The target, the bacterial addiction module toxin RelE: MRLIGKEPLYDFMNKYSDSRSQIESWIAEVEETVWQTPHELKCRYSSASIIGGQNVVFNICGNKYRLWVKTTYKIGVVLIKKIGTHDEYIKWNIR

The starting binder, a nanobody: EVQLLESGGGEVQPGGSLRLSCAASGFTVSRYTMSWYRQAPGKQREWVSTIYRSGDTNYAESVKGRFTISRDNAKNTLYLQMSSLRAEDTAVYYCARLELSGGFGLGGGYYVWGQGTLVTVKP

Here is the predicted structure of the unmutated complex.
Amino acid sequence: MRLIGKEPLYDFMNKYSDSRSQIESWIAEVEETVWQTPHELKCRYSSASIIGGQNVVFNICGNKYRLWVKTTYKIGVVLIKKIGTHDEYIKWNIR
Amino acid sequence: EVQLLESGGGEVQPGGSLRLSCAASGFTVSRYTMSWYRQAPGKQREWVSTIYRSGDTNYAESVKGRFTISRDNAKNTLYLQMSSLRAEDTAVYYCARLELSGGFGLGGGYYVWGQGTLVTVKP
């Protein structure tokens, strides 16, 4: 998949250094992998939440952090929307 | 077979510059996420900088603007150009390759480490 909008991830890893290992691994894997369907994504990241087909929320460091993306499976694109703490996440309006 | 060999460490005065090298064998540097870490005596190993497969880079706030990570694919070598060195930069510097393995999902991956090279910034 092609990742778009990675700057917030770099800033987040600098602010929350305990997230760095999992976010770096996530970036590397997404850029090496092709998901053609939400099912394929869910097979790899079983704790991810599929919302509305295009919206995906990943868990980072268990329940500590949330990563919201939009995935366009047809063209193999993952757009970074937001990353934050659980407390920030519960305020997001994911559409 | 997979090996990372750091070099270029040494003694330098504050404000000085050094270039660290990490010669890689058994893999192609540009195909992996590569990082520099450092460890001062009695402290935990800390992240310094990363270069991703895409060529994007990221830096710890303590080194941003002073250090530059790069790679030379022809020489299969990772670099850390250090400038404006300070006493707090004194550490053993490690080259690291991100490995994606069976730990995917919950932990992601782990690092393959070099042996380290000592940088000493003296007054």
């Amino acid at each position: 998949m092609r990742l778009i909008g990675k700057e917030p991830l770099y800033d987040f890893m600098n602010k929350y250094s305990d997230s760095r290992s999992q976010i770096e691994s996530w970036i590397a894997e997404v850029e090496e992998t092709v998901w053609q369907t939400p099912h394929e994504l869910k097979c790899r990241y079983s704790s991810a939440s599929i919302i509305g087909g295009q919206n995906v929320v990943f868990n980072i460091c268990g329940n500590k952090y949330r990563l919201w993306v939009k995935t366009t499976y047809k063209i193999g694109v993952v757009l970074i929307k937001k990353i934050g703490t659980h407390d920030e996440y519960i305020k997001w309006n994911i559409r | 077979e997979v090996q990372l060999l750091e070099s270029g460490g040494g003694e330098v005065q504050p404000g000085g510059s050094l270039r660290l090298s990490c010669a890689a064998s058994g893999f192609t540097v540009s195909r992996y996420t590569m990082s520099w870490y450092r460890q001062a005596p009695g402290k935990q190993r800390e992240w310094v900088s990363t270069i991703y497969r895409s060529g994007d880079t990221n830096y710890a706030e303590s080194v941003k603007g002073r250090f530059t990570i790069s790679r030379d694919n022809a020489k299969n070598t990772l670099y850390l150009q250090m400038s404006s060195l300070r006493a707090e930069d004194t550490a053993v510097y490690y080259c690291a390759r991100l490995e994606l393995s069976g730990g995917f999902g919950l932990g992601g991956g782990y690092y393959v480490w070099g042996q380290g090279t000592l940088v000493t910034v003296k007054p």

The site is largely helical. The binder's CDR2 loop meets target Lys6, Tyr10, Asn14, Glu24, Ile27 and Glu32, while CDR3 lies against target Glu24, Ser25, Ala28 and Glu29. Residues are numbered sequentially along each chain, not by an antibody scheme. All structures and effects on binding here are computed, and none is measured. Each trial starts from the best design so far.

What does Asp56Glu/Asn58His do in CDR2? Both original residues hydrogen-bond to target Tyr10; Asp56 also forms a salt bridge with target Lys6, and Asn58 a hydrogen bond with target Asn14. The pair is expected to reduce affinity sharply, and no reliable binding pose emerges. Larger side chains may misalign these polar contacts, though either change could be responsible.

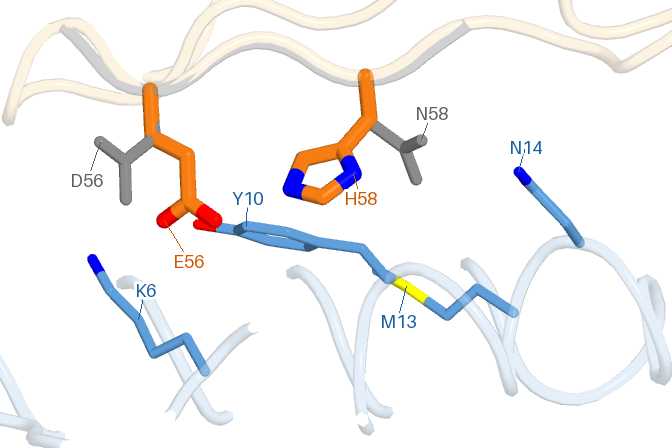
Asp56Glu/Asn58His laid onto the earlier pose, with old side chains gray, new ones orange, and target Lys6, Tyr10, Met13 and Asn14 blue. The close-ups each come from a single predicted structure, whose polar contacts are dashed; the discussion ignores those that don't recur across predictions.

How does Gly108Gln/Gly109Leu fare in CDR3? Gly108 grazes target Ser25, and the Gly109 backbone hydrogen-bonds to it. Greatly reduced affinity is expected, with the binder's placement uncertain. The loop may need glycine's small size or unusual backbone angles here.

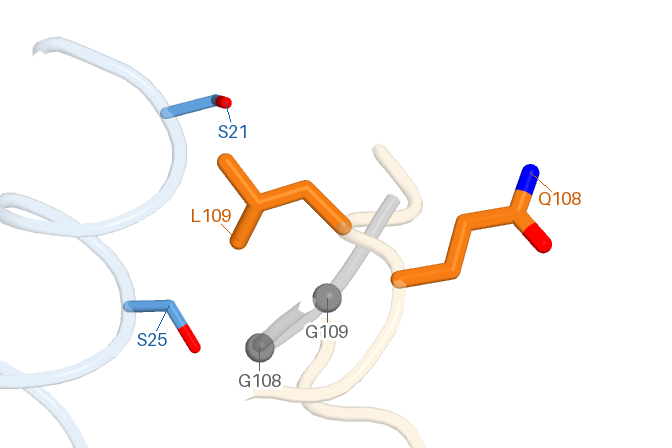
Gly108Gln/Gly109Leu beside target Ser21 and Ser25.

What follows from Thr50Ile, at a CDR2 residue that hydrogen-bonds to target Glu24? This change is expected to reduce affinity greatly, and it yields no trustworthy complex. Isoleucine keeps threonine's branching but lacks its hydroxyl, probably depriving the carboxylate of a partner.

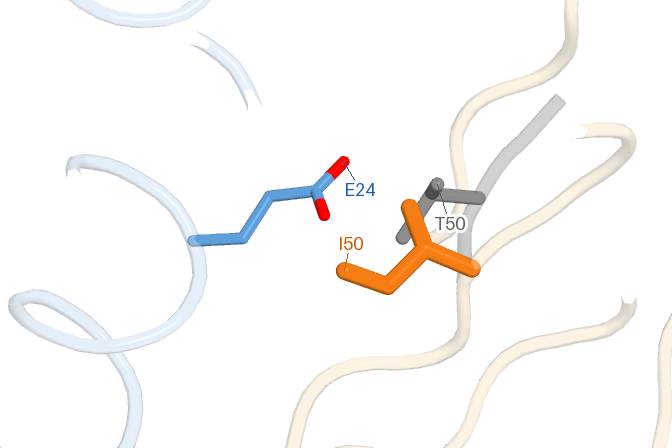
Thr50Ile with target Glu24.

Does Tyr32Ser matter, when this CDR1 tyrosine has no steady contact with the target? It is expected to enhance affinity and is carried forward. Serine makes no lasting contact either, so the contacts do not explain the gain.

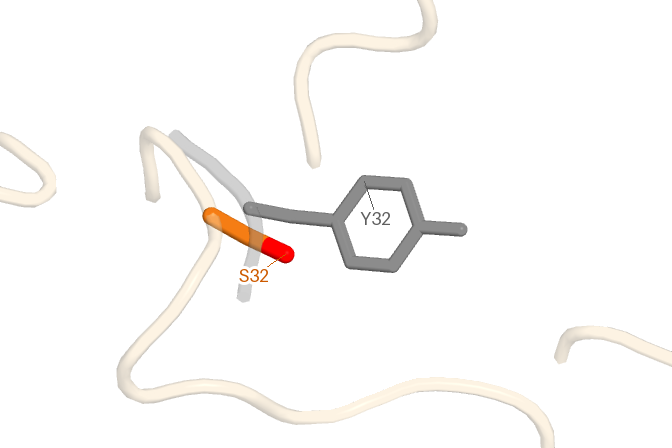
Tyr32Ser, with no target residue near enough to draw.

What about Ser54Asp, where the CDR2 serine hydrogen-bonds to target Lys6? A large reduction in affinity is expected, and the pose becomes uncertain. Although aspartate could pair with lysine, its charge may be unwelcome near binder Asp56 and target Glu31.

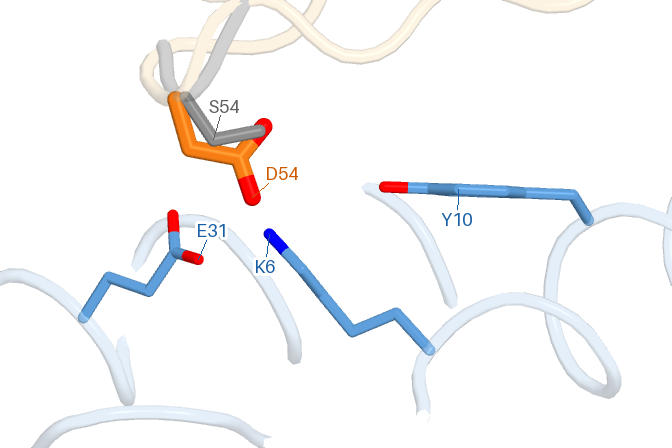
Ser54Asp laid onto the earlier pose, with target Lys6, Tyr10 and Glu31.

How does CDR3 respond to Leu106Pro? The leucine rests against target Gln22 and Ile60. Replacing it is expected to reduce affinity. Proline still reaches Ile60 but trades Gln22 for target Tyr45, perhaps because its rigid ring reshapes the loop.

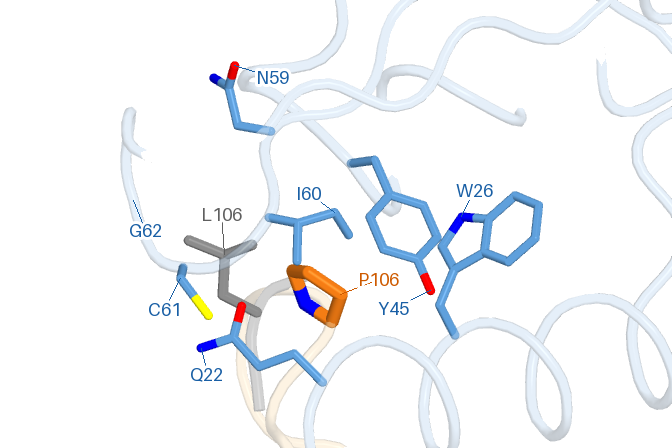
Leu106Pro among target residues including Gln22, Trp26, Tyr45 and Ile60.

What comes of Ser35Thr/Arg53Gly? In the best design so far, CDR1's Ser35 brushes target Glu24, and CDR2's Arg53 only just reaches target Glu31 and Glu32. Together the changes are expected to reduce affinity steeply, leaving no dependable pose. Losing a positive charge beside two glutamates is a plausible cause, but the threonine may contribute.

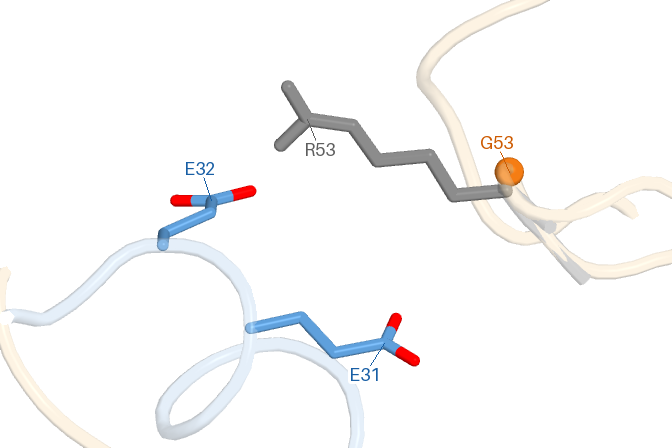
Arg53Gly laid onto the earlier pose, near target Glu31 and Glu32.

What is the effect of Tyr52Met? This CDR2 ring lies against target Tyr10 and Glu24. The expected affinity is much reduced. Methionine touches target Ile27 instead, and binder Trp47, Ser54 and Asp56 lose contacts with target Asn14, Lys6 and Tyr10, respectively. The stiff ring probably helps seat its neighbours.

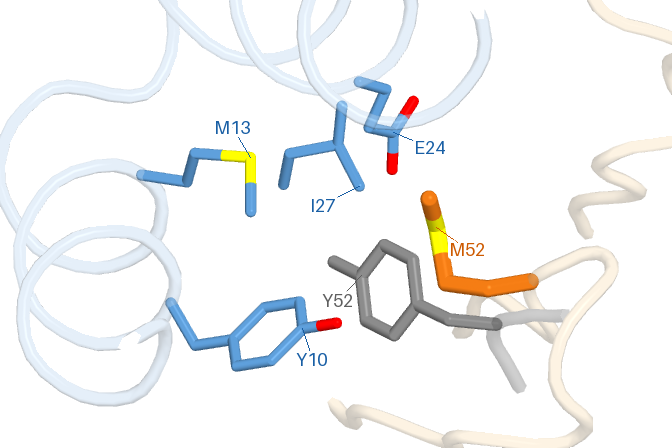
Tyr52Met with target Tyr10, Met13, Glu24 and Ile27.

Where does Phe104Leu/Leu106Pro lead? In CDR3, Phe104 skims target Arg44, while Leu106 contacts target Gln22 and Ile60. This combination is expected to reduce affinity. The Leu104 backbone hydrogen-bonds to Arg44 and Pro106 meets target Tyr45, which apparently fails to repay the lost packing.

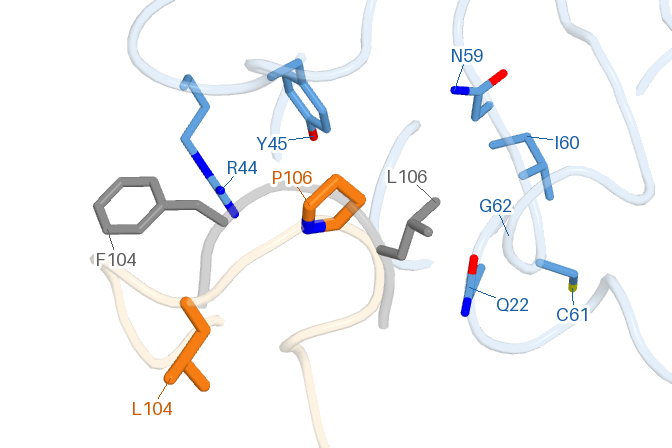
Phe104Leu/Leu106Pro near target Gln22, Arg44, Tyr45 and Ile60.

What happens with Thr50Arg, which replaces the CDR2 hydroxyl bonded to target Glu24 with a positive group? It is expected to reduce affinity severely, and the binder cannot be placed with confidence. Taken with the isoleucine result, this suggests a space suited to a small hydrogen-bond donor, where opposite charge is not enough.

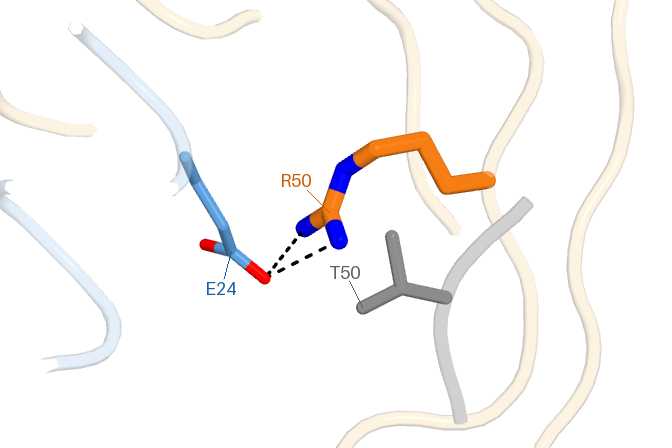
Thr50Arg with target Glu24.

How does Thr33Ile/Gly105Leu compare? Thr33 in CDR1 lightly touches target Ala28, as Gly105 in CDR3 does target Arg44 and Tyr45. The pair is expected to enhance affinity, and both changes join Tyr32Ser. Each new side chain packs against those same neighbours. Binder Arg53 gains a salt bridge to target Glu31, plus packing on Ala28 and a hydrogen bond to its backbone, while binder Asp56 loses its bridge to target Lys6. Filling loose spots with nonpolar bulk probably helps, though the credit cannot be divided.

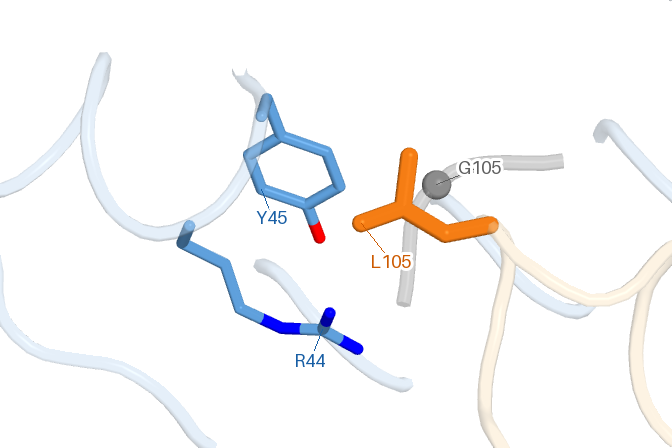
Gly105Leu beside target Arg44 and Tyr45.

What does Leu106Ser/Tyr111His do in CDR3? Leu106 now has no stable target contact, and Tyr111 hydrogen-bonds to target Glu24. Enhanced affinity is expected, making this the best design so far. Neither new residue holds onto the target, and binder Leu105 lets go of target Arg44, but binder Tyr52 now packs against Glu24 and hydrogen-bonds to it. The benefit may be indirect, with Tyr52 taking over as the glutamate's partner.

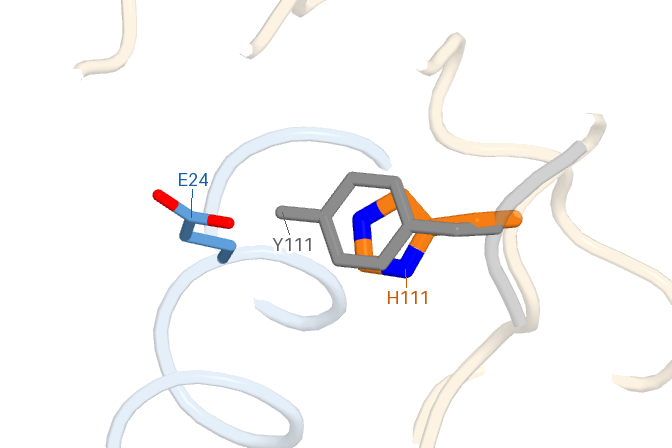
Tyr111His with target Glu24.

And Leu100Pro/Tyr110His, also in CDR3? Leu100 sits against target Ser25, Ala28 and Glu29, whereas Tyr110 has no regular partner. These changes are expected to reduce affinity. Pro100 merely grazes the helix, His110 stays unengaged, and binder Arg53 exchanges its Ala28 contacts and its salt bridge to target Glu31 for a hydrogen bond to Glu31's backbone. Poorer coverage of the helix is a likely reason.

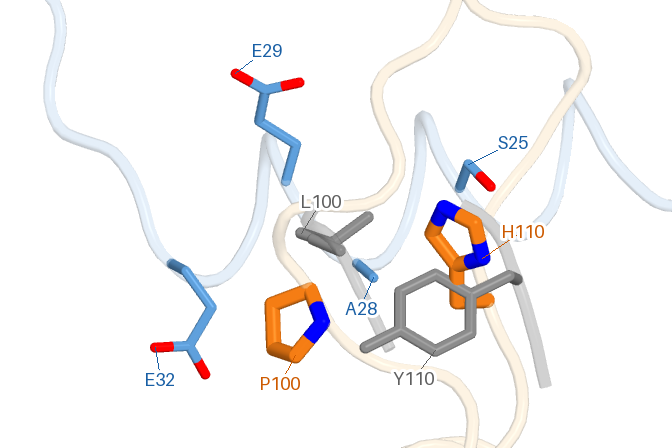
Leu100Pro/Tyr110His with target Ser25, Ala28, Glu29 and Glu32.

How does CDR2 take Arg53Tyr/Asn58Gln? Arg53 contacts target Ala28 and bridges to Glu31 and Glu32; Asn58 hydrogen-bonds to target Asn14 and the Tyr10 backbone. The pair is expected to reduce affinity heavily, and no convincing pose remains. Lost charge pairing, an overlong amide side chain, or both could account for it.

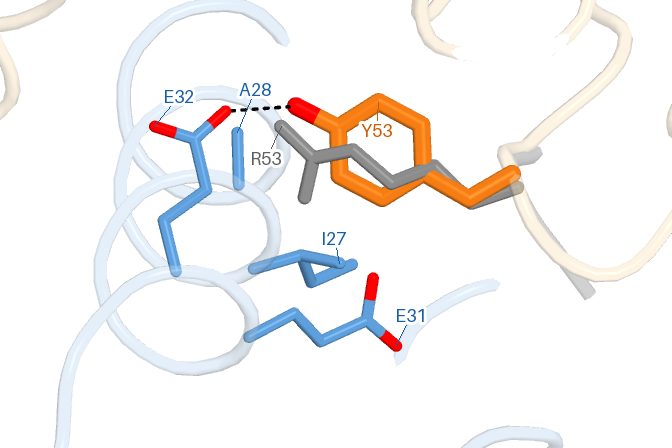
Arg53Tyr with target Ile27, Ala28, Glu31 and Glu32.

What results from Asp56Trp? This CDR2 aspartate leans on target Tyr10 and hydrogen-bonds to it. The expectation is strongly reduced affinity, with the complex poorly defined. A bulky indole cannot accept hydrogen bonds as a carboxylate does, and it may crowd Tyr10.

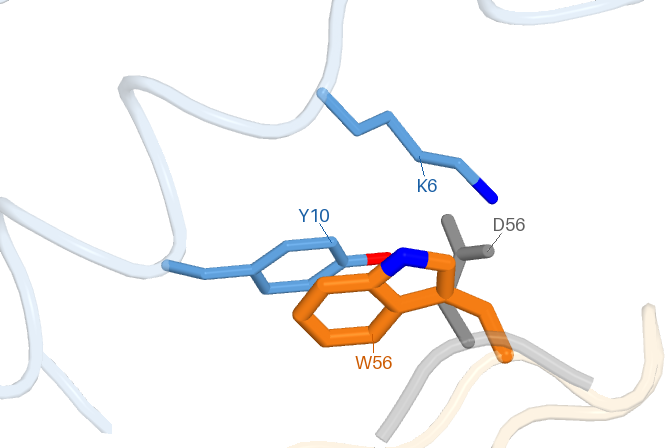
Asp56Trp beside target Lys6 and Tyr10.

What about Ile33Thr/Phe104Tyr? Ile33 in CDR1 covers target Ile27 and Ala28. Phe104 in CDR3 now nestles among target Gln22, Trp26, Tyr45 and Ile60, its backbone bonded to target Glu29. This trial is expected to reduce affinity. Thr33 scarcely reaches Ala28, Tyr104 lies on target Arg44 instead, and binder Arg53 loses its hold on target Ala28 and Glu31, although binder Tyr52 and Ser54 gain contacts. Either added hydroxyl may be a poor match for its largely nonpolar patch.

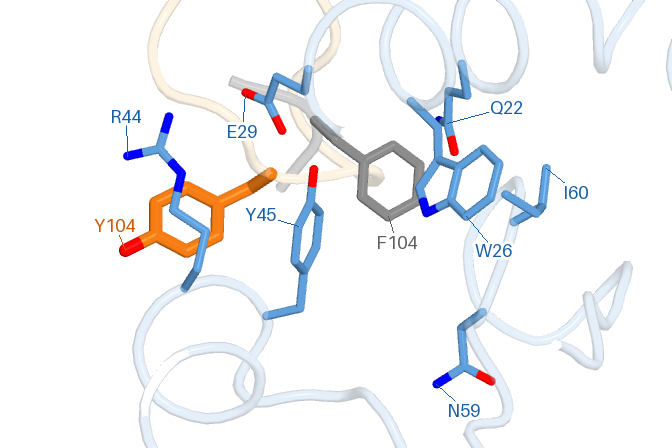
Phe104Tyr among target residues including Gln22, Trp26, Arg44, Tyr45 and Ile60.

What does Arg53Phe/Gly103Tyr bring? CDR2's Arg53 engages target Ala28, Glu31 and Glu32, while CDR3's Gly103 brushes target Glu29. The changes are expected to reduce affinity by a wide margin. Phe53 touches the same residues as arginine without the polar bonds, and Tyr103 finds no steady partner. Binder Phe104 leaves target Trp26, Glu29 and Tyr45 for Arg44, so both lost charge and a shifted CDR3 may contribute.

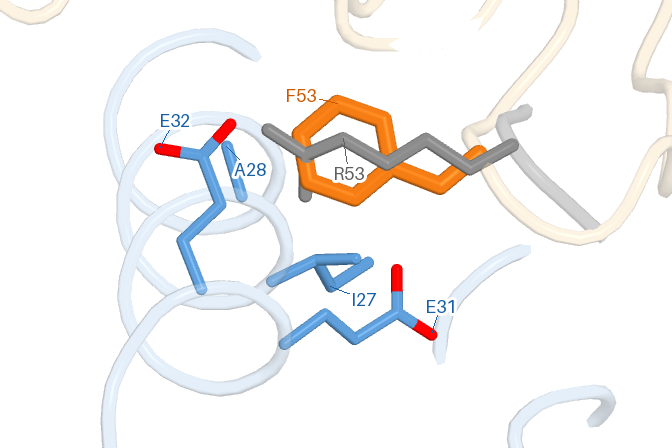
Arg53Phe with target Ile27, Ala28, Glu31 and Glu32.

The best design overall carries Tyr32Ser/Thr33Ile/Gly105Leu/Leu106Ser/Tyr111His, which together are expected to enhance affinity greatly over the start, and its interface is predicted with confidence.

Its sequence: EVQLLESGGGEVQPGGSLRLSCAASGFTVSRSIMSWYRQAPGKQREWVSTIYRSGDTNYAESVKGRFTISRDNAKNTLYLQMSSLRAEDTAVYYCARLELSGGFLSGGGYHVWGQGTLVTVKP

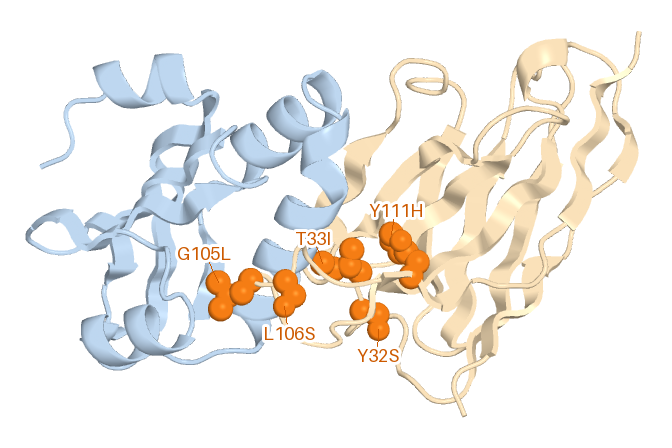
The final complex, with the target pale blue, the binder pale orange and the changed side chains as orange spheres.

Against RelE, the predictions favor a closely fitted, polar CDR2. That means a small hydroxyl at binder position 50 and tyrosine at 52 for target Glu24, arginine at 53 for target Glu31 and Glu32, and short polar side chains at 56 and 58 around target Tyr10 and Asn14. They also favor nonpolar packing nearby: binder Ile33 and Leu100 over target Ala28, Phe104 against target Trp26, Tyr45 and Ile60, and Leu105 on Tyr45. Several of these preferences rest on paired changes and are therefore less certain.

On the binder, the predictions argue against larger side chains at 50, 56 or 58, a negative charge at 54, removing the charge at 53, proline at 100 or 106, and replacing the glycines at 108 and 109 together.